The binder covered a face of beta strands on its target, a SUI1 domain-containing protein from seed plants, along with an acidic loop and part of the N-terminal segment. This surface mixed small hydrophobic patches with glutamines and charged side chains.

Target: MSELDDQIPTAFDPFADANADDSGAGSKEYVHIRVQQRNGRKSLTTVQGLKKEFSYNKILKDVKKEFCCNGTVVQDPELGQVIQLQGDQRKNVSTFLVQAGIVKKDHIKIHGF

Starting antibody Fv: VH: QVQLQESGPGLVKPSETLSLTCTVSGFPVSRGNWHWVRQAPGKGLEWLGVITRDGTTYYNTPFTSRLTISVDTSKNQFSLKLSSVTAADTAVYYCARMTLYGEAHWGQGTLVTVSS VL: EIVLTQSPDFQSVTPKEKVTITCRASQSVAFNLHWYQQKPDQSPKLLIKHADQLDSGIPSRFSGSGSGTDFTLTINSLEAEDAATYYCQQSLQVLKTFGQGTKLEIK

Folding the sequences together gives this model.
Amino acid sequence: MSELDDQIPTAFDPFADANADDSGAGSKEYVHIRVQQRNGRKSLTTVQGLKKEFSYNKILKDVKKEFCCNGTVVQDPELGQVIQLQGDQRKNVSTFLVQAGIVKKDHIKIHGF
Amino acid sequence: QVQLQESGPGLVKPSETLSLTCTVSGFPVSRGNWHWVRQAPGKGLEWLGVITRDGTTYYNTPFTSRLTISVDTSKNQFSLKLSSVTAADTAVYYCARMTLYGEAHWGQGTLVTVSS
Amino acid sequence: EIVLTQSPDFQSVTPKEKVTITCRASQSVAFNLHWYQQKPDQSPKLLIKHADQLDSGIPSRFSGSGSGTDFTLTINSLEAEDAATYYCQQSLQVLKTFGQGTKLEIK
């Protein structure tokens, strides 16, 4: 990002506090778990950055069964496959991924509130 | 906060290249995924393609051989080029920002007419 | 390609009436369906995201429902300003598609 800062002649990038763009991208070495709410009503949990060797549909099937939630795999133009879950599933899915040996705990970033 | 504005020639001759630019305000073009959508007169919306933050492009199937989307970070702009146009390419062209989280911001659109 | 089929194509309605517009997807999109309003000579305006979430600033007379393949946009007590064409759009895939549109006229 430092070279792009040279192209924008300001001392501050107004988006510097967010490592994510419109697609929610962040550090590529991490699995990112995010939640999105609309006025504190419904929420969506997204999981991105799982290794390509894993079957996203199988992981989704197991998560849906374990936590009785709805979900799907979305194809994002930048992120590739992204798991979407209805509700705030951040704790549930992070615990599942670690216990299943899919991601190490220190390689998960949990975002949002 | 994000504002998008299309610009370019309103008239293009058949067989030539349609070239449009979208100027982005309030958000760095280097940080977004940028879409082009068009609408022929009296018709519905047709998605053309997207360029991602890392420069990867995806084009709708009918346009893969004719469409180029690119970014100019120094001007905070992204662009569309559509080669070998015909009258069927006459449309209002919109640039847009769409997010995984359902946010959408559209330019006001620019009519491009393909005519001799 | 995911095809979205709206119904009806056109509807002439009286102010204060309830209007229902449907969108059927050729395959499941789960909740990745959005509704747009487009007034003449204007760009599309997002109304409903993810099937049933009202976008910021949209009047509460608009609501959405459905999942999978069958979706509904409902407008309770139409206002004259609601005369427009309405489009559904899926975001399940990188290739975005729109419904053919539903034109509402207010009489």

All structures and rankings here were estimated by computation, not measured. H: and L: mark the binder's heavy and light chains, each numbered sequentially, and target residues have no prefix. Each step was compared with the parent, the best design up to that point.

In step 1, H:R53->H + L:Q93->H + L:V94->S ranked lower than the starting design. In the parent, H:R53 formed a salt bridge with E78, and L:V94 lay against Q75 and P77. The variant could not be placed reliably, so the loss of charge pairing and nonpolar contact was only a possible cause.

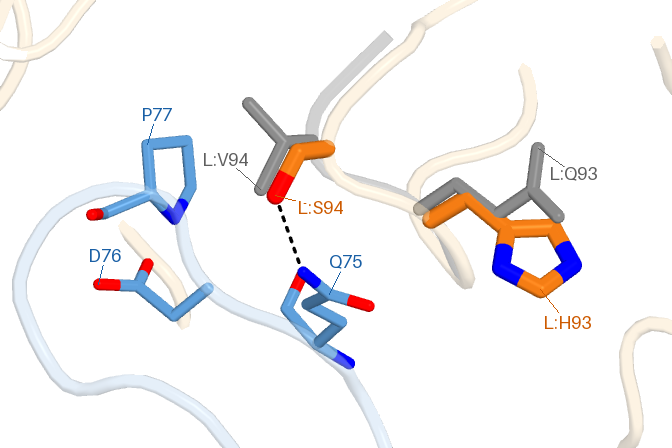
L:V94->S and L:Q93->H near Q75, D76 and P77, with old side chains in gray, new ones in orange and target residues in blue. Each close-up shows one of several predicted models, with close polar atoms joined by dashes; the text counts only contacts that most of the models share.

Step 2, H:T52->H + L:L92->K, also ranked lower. H:T52 had rested against P77 and E78, and L:L92 against T72 and V74. Lysine may have suited that uncharged patch poorly, but the new binding geometry was too uncertain to tell.

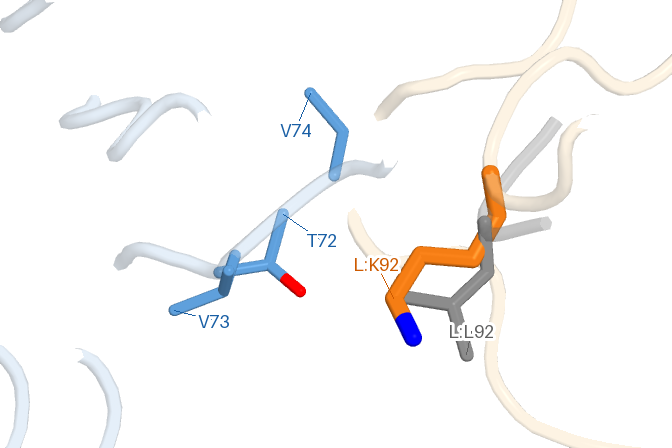
L:L92->K beside T72, V73 and V74.

H:S30->M + L:Q93->A lowered the ranking in step 3. H:S30 had no consistent partner and L:Q93 only grazed Q75. With no dependable model of the new complex, the contacts left this result unexplained.

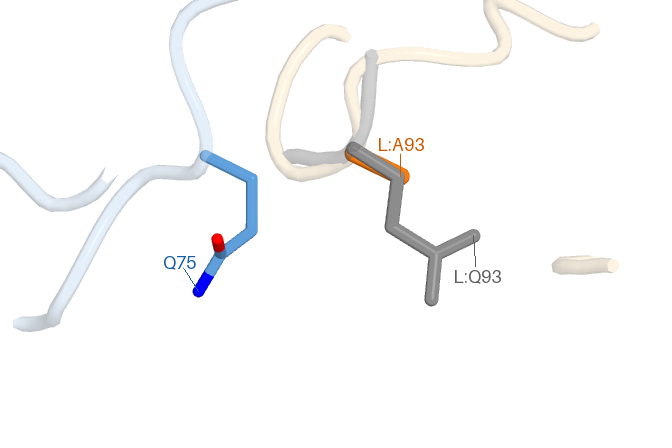
L:Q93->A next to Q75.

Step 4, H:R31->E + H:Y58->M + H:L100->I, ranked about level with the parent, which was retained. The salt bridge from H:R31 to D13 disappeared, as did the hydrogen bond from H:Y58 to the P77 backbone. The binder shifted, and H:I100 settled against V74, D76 and V82, which leucine had only brushed. Gains and losses may have cancelled.

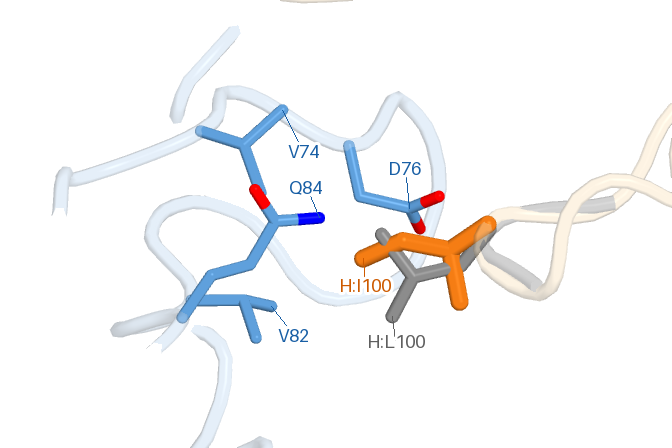
H:L100->I among V74, D76, V82 and Q84, with the old binder overlaid on the new pose.

In step 5, L:F31->L + L:L54->D ranked far higher and became the parent. L:F31 had lain across L44, Q84 and Q86, whereas the smaller leucine met R38 and Q86. The binder moved, and L:Q53 gained a hydrogen bond to Q36. Since L:D54 hardly reached N39, a better fit of leucine against the strands seemed the likelier cause, although neither substitution was tested alone.

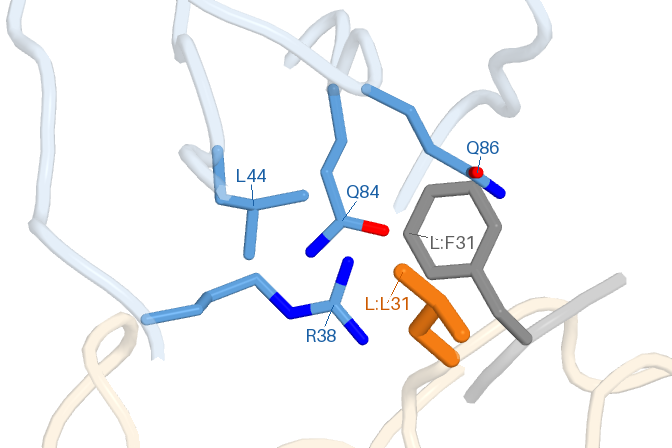
L:F31->L with R38, L44, Q84 and Q86.

Step 6, H:R31->I + L:Q53->Y, ranked far higher again and was carried forward. H:R31 had by then lost its hold on the target, and isoleucine made contact with D13. L:Y53 gave up glutamine's hydrogen bonds to Q36 and the Q37 backbone and lay against R38 and N39, perhaps because an aromatic ring offers arginine a broad surface. The repositioned heavy chain also reached A11 and F15, though H:R53 lost its salt bridge to E78.

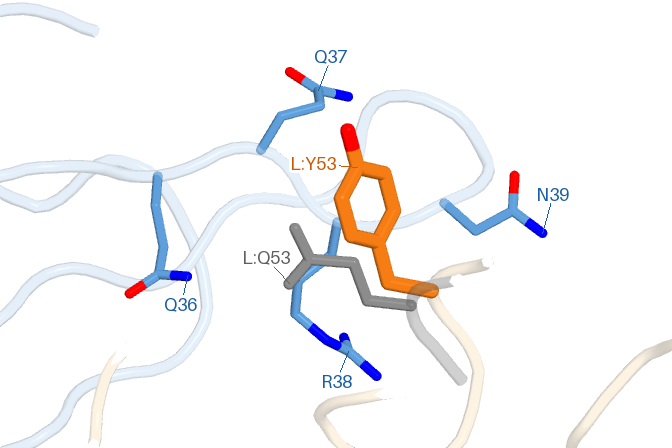
L:Q53->Y along Q36, Q37, R38 and N39.

H:M98->W + L:Y53->Q ranked far lower in step 7. Glutamine recovered its hydrogen bonds, but heavy-chain contacts with A11, D13 and E78 were lost. This was consistent with a preference for L:Y53. However, while neither H:M98 nor H:W98 engaged the target, the bulky tryptophan could have disturbed the binder itself.

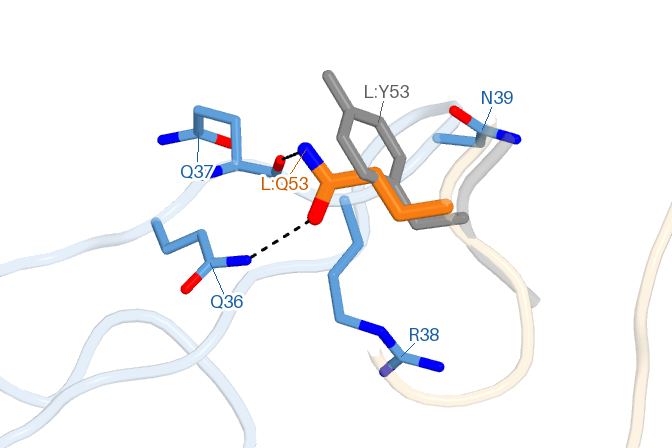
L:Y53->Q along Q36, Q37, R38 and N39.

Step 8, H:G32->S + H:R53->K + L:L31->F, fell far below the parent. Phenylalanine returned to L44, Q84 and Q86, and the binder shifted. H:K53 paired with E78 but lacked arginine's contact with F15, and H:N33 let go of E78. The result agreed with a preference for L:L31, without isolating it.

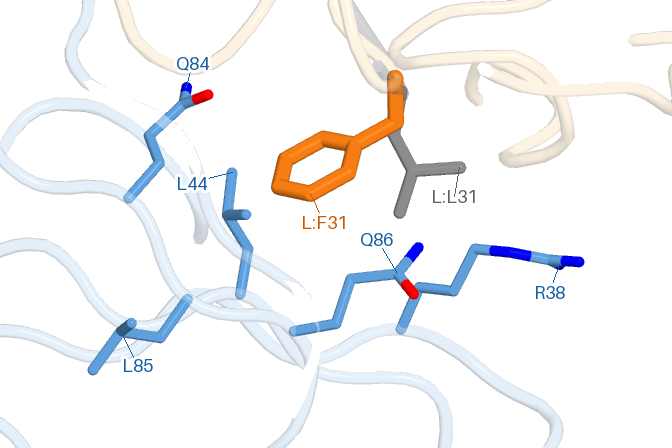
L:L31->F with R38, L44, Q84 and Q86.

In step 9, H:F27->R + H:I31->L + H:E103->D ranked lower. The old side chains had held the N-terminal segment: H:F27 at A11, H:I31 at D13, and H:E103 at A11 and the F12 backbone. Their replacements managed only a glancing contact from H:R27 to D13. Aspartate may have been too short to reach the backbone.

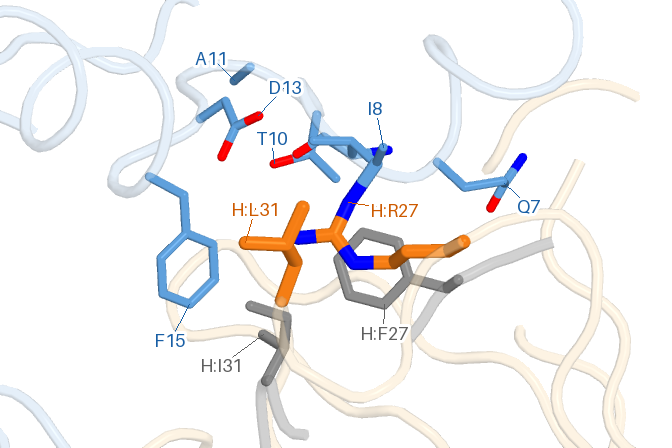
H:F27->R and H:I31->L near A11, D13 and F15.

A far lower ranking followed H:R53->Y + H:H105->G + L:V94->M in step 10. H:Y53 still touched E78 but lost the hydrogen bond there and the contact with F15. L:M94 lost valine's backbone pairing with Q75 and its contact with D76 and P77, perhaps because a beta-branched residue better supported an extended backbone. H:H105 had only skimmed A11.

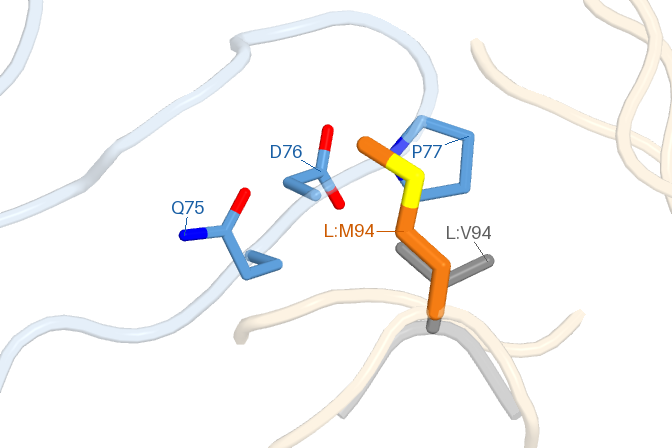
L:V94->M beside Q75, D76 and P77.

Step 11, H:I31->S + L:H50->Y, ranked far lower too. Serine did not keep the contact with D13. L:Y50 reached Q36 as well as L44, but the binder moved, and H:N33 and H:R53 lost their backbone hydrogen bonds to E78. The larger ring may have pushed the binder out of position.

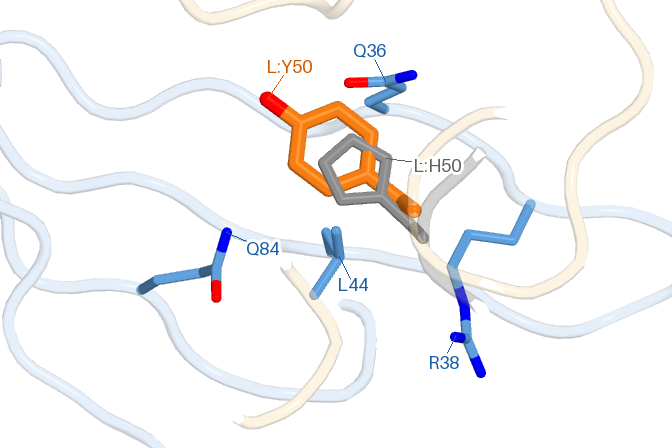
L:H50->Y among Q36, R38, L44 and Q84.

With H:G32->K + H:R53->F + L:Q93->L, step 12 ranked far below the parent. H:K32 made only faint contacts, and H:F53 kept neither the contact with F15 nor the hydrogen bond to E78. L:L93 sat more closely on Q75, apparently too little to offset these losses and others at A11 and D13.

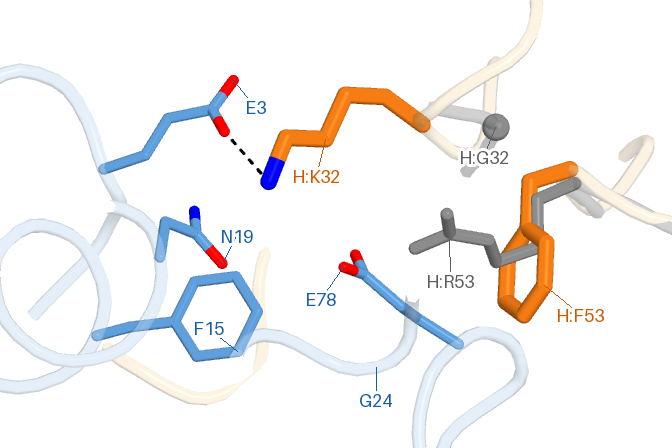
H:R53->F and H:G32->K near F15, N19 and E78, with the old binder overlaid on the new pose.

In step 13, H:I31->R + H:N33->A + L:D54->L ranked higher and became the parent. H:R31 formed a salt bridge with D13, while H:A33 kept the backbone hydrogen bond to E78 and added contact with P77. Nearby, H:R97 paired with E78, and H:R53 switched to bonding with the backbone of P77 and E78. The small alanine may have made room for this arrangement. Neither L:D54 nor L:L54 engaged the target.

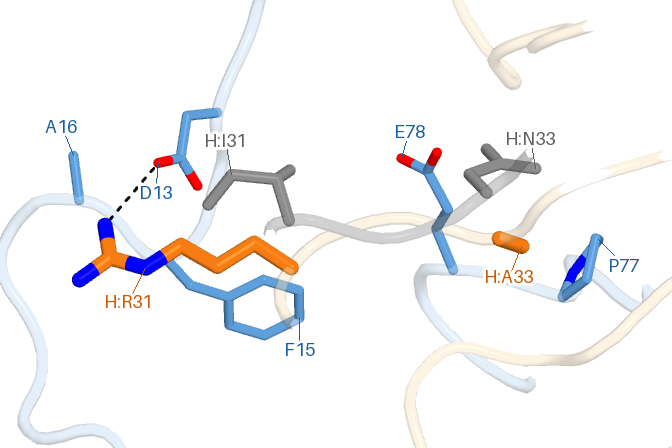
H:I31->R and H:N33->A with D13, F15, P77 and E78.

Step 14, L:L31->Q + L:N32->Q + L:D52->W, ranked lower. L:D52 had formed salt bridges with R38 and K42 and a hydrogen bond to the N39 backbone, whereas tryptophan simply leaned on Q86. L:Q31 lost leucine's close fit, though L:Q32 preserved the bond to Q84. Removing an acid from this basic patch probably contributed.

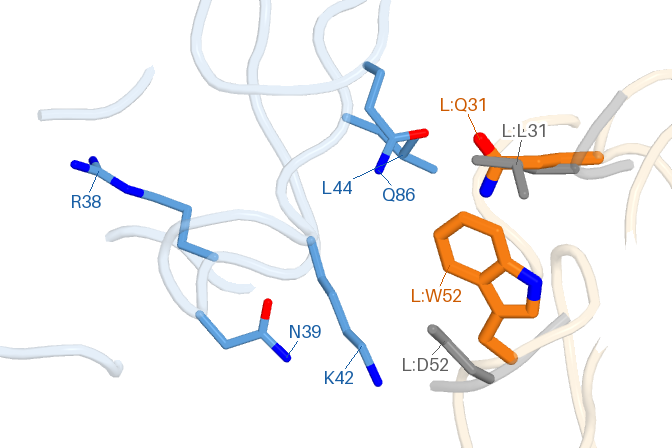
L:D52->W and L:L31->Q among R38, N39, K42, L44 and Q86.

H:R31->G + H:Y101->F left the ranking essentially unchanged in step 15 and was not kept. Glycine gave up the D13 salt bridge. Phenylalanine lost tyrosine's hydrogen bonds to R34 and T46 but stayed against R34, Q36 and L79. Neither that salt bridge nor the hydroxyl therefore appeared essential.

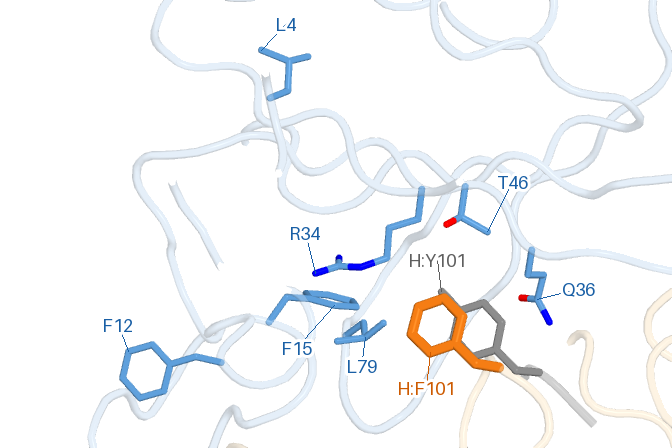
H:Y101->F among F12, F15, R34, Q36, T46 and L79.

In step 16, H:T52->Y + H:R97->K + L:V94->I ranked far lower. H:Y52 added contacts with F15 and E78, but neighboring H:R53 lost its bonds to the backbone of P77 and E78, suggesting crowding. H:K97 retained the E78 salt bridge without arginine's bond to the F12 backbone. L:I94 reproduced valine's contacts, which pointed toward the heavy-chain substitutions as the cause.

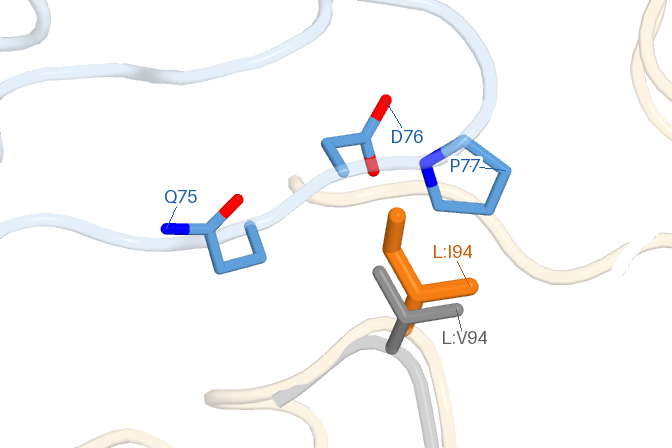
L:V94->I beside Q75, D76 and P77.

The best design overall came from step 13. It ranked far higher than the start and differed from it by H:N33->A + L:F31->L + L:Q53->Y.

Final Fv: VH: QVQLQESGPGLVKPSETLSLTCTVSGFPVSRGAWHWVRQAPGKGLEWLGVITRDGTTYYNTPFTSRLTISVDTSKNQFSLKLSSVTAADTAVYYCARMTLYGEAHWGQGTLVTVSS VL: EIVLTQSPDFQSVTPKEKVTITCRASQSVALNLHWYQQKPDQSPKLLIKHADYLDSGIPSRFSGSGSGTDFTLTINSLEAEDAATYYCQQSLQVLKTFGQGTKLEIK

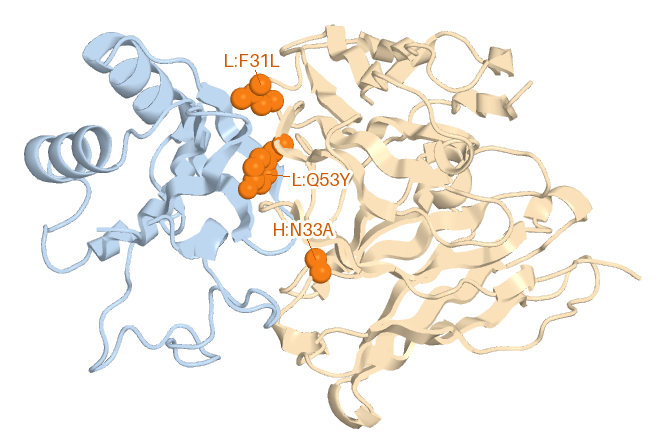
The final complex, with the target in pale blue, the binder in pale orange and side chains that differ from the start as orange spheres.

Because substitutions came in groups, preferences at single positions remained inferences. On the light chain, the predictions favored aliphatic L:L31 against R38, L44 and Q86, aromatic L:Y53 on R38, and acidic L:D52 at R38 and K42. Nonpolar L:L92 and L:V94 held the strand around Q75, pairing with its backbone.

On the heavy chain, they favored small residues at H:G32, H:A33 and H:T52 around P77 and E78, with H:R53 and H:R97 linking that loop to the N-terminal segment. H:F27 and H:E103 held that segment, while aliphatic H:L100 and a ring at H:Y101 covered the strands. H:R31 appeared replaceable. The predictions disfavored designs that put larger rings at L:L31, L:H50 or H:T52, removed the charge of L:D52, or replaced H:R53, even when they gained contacts elsewhere.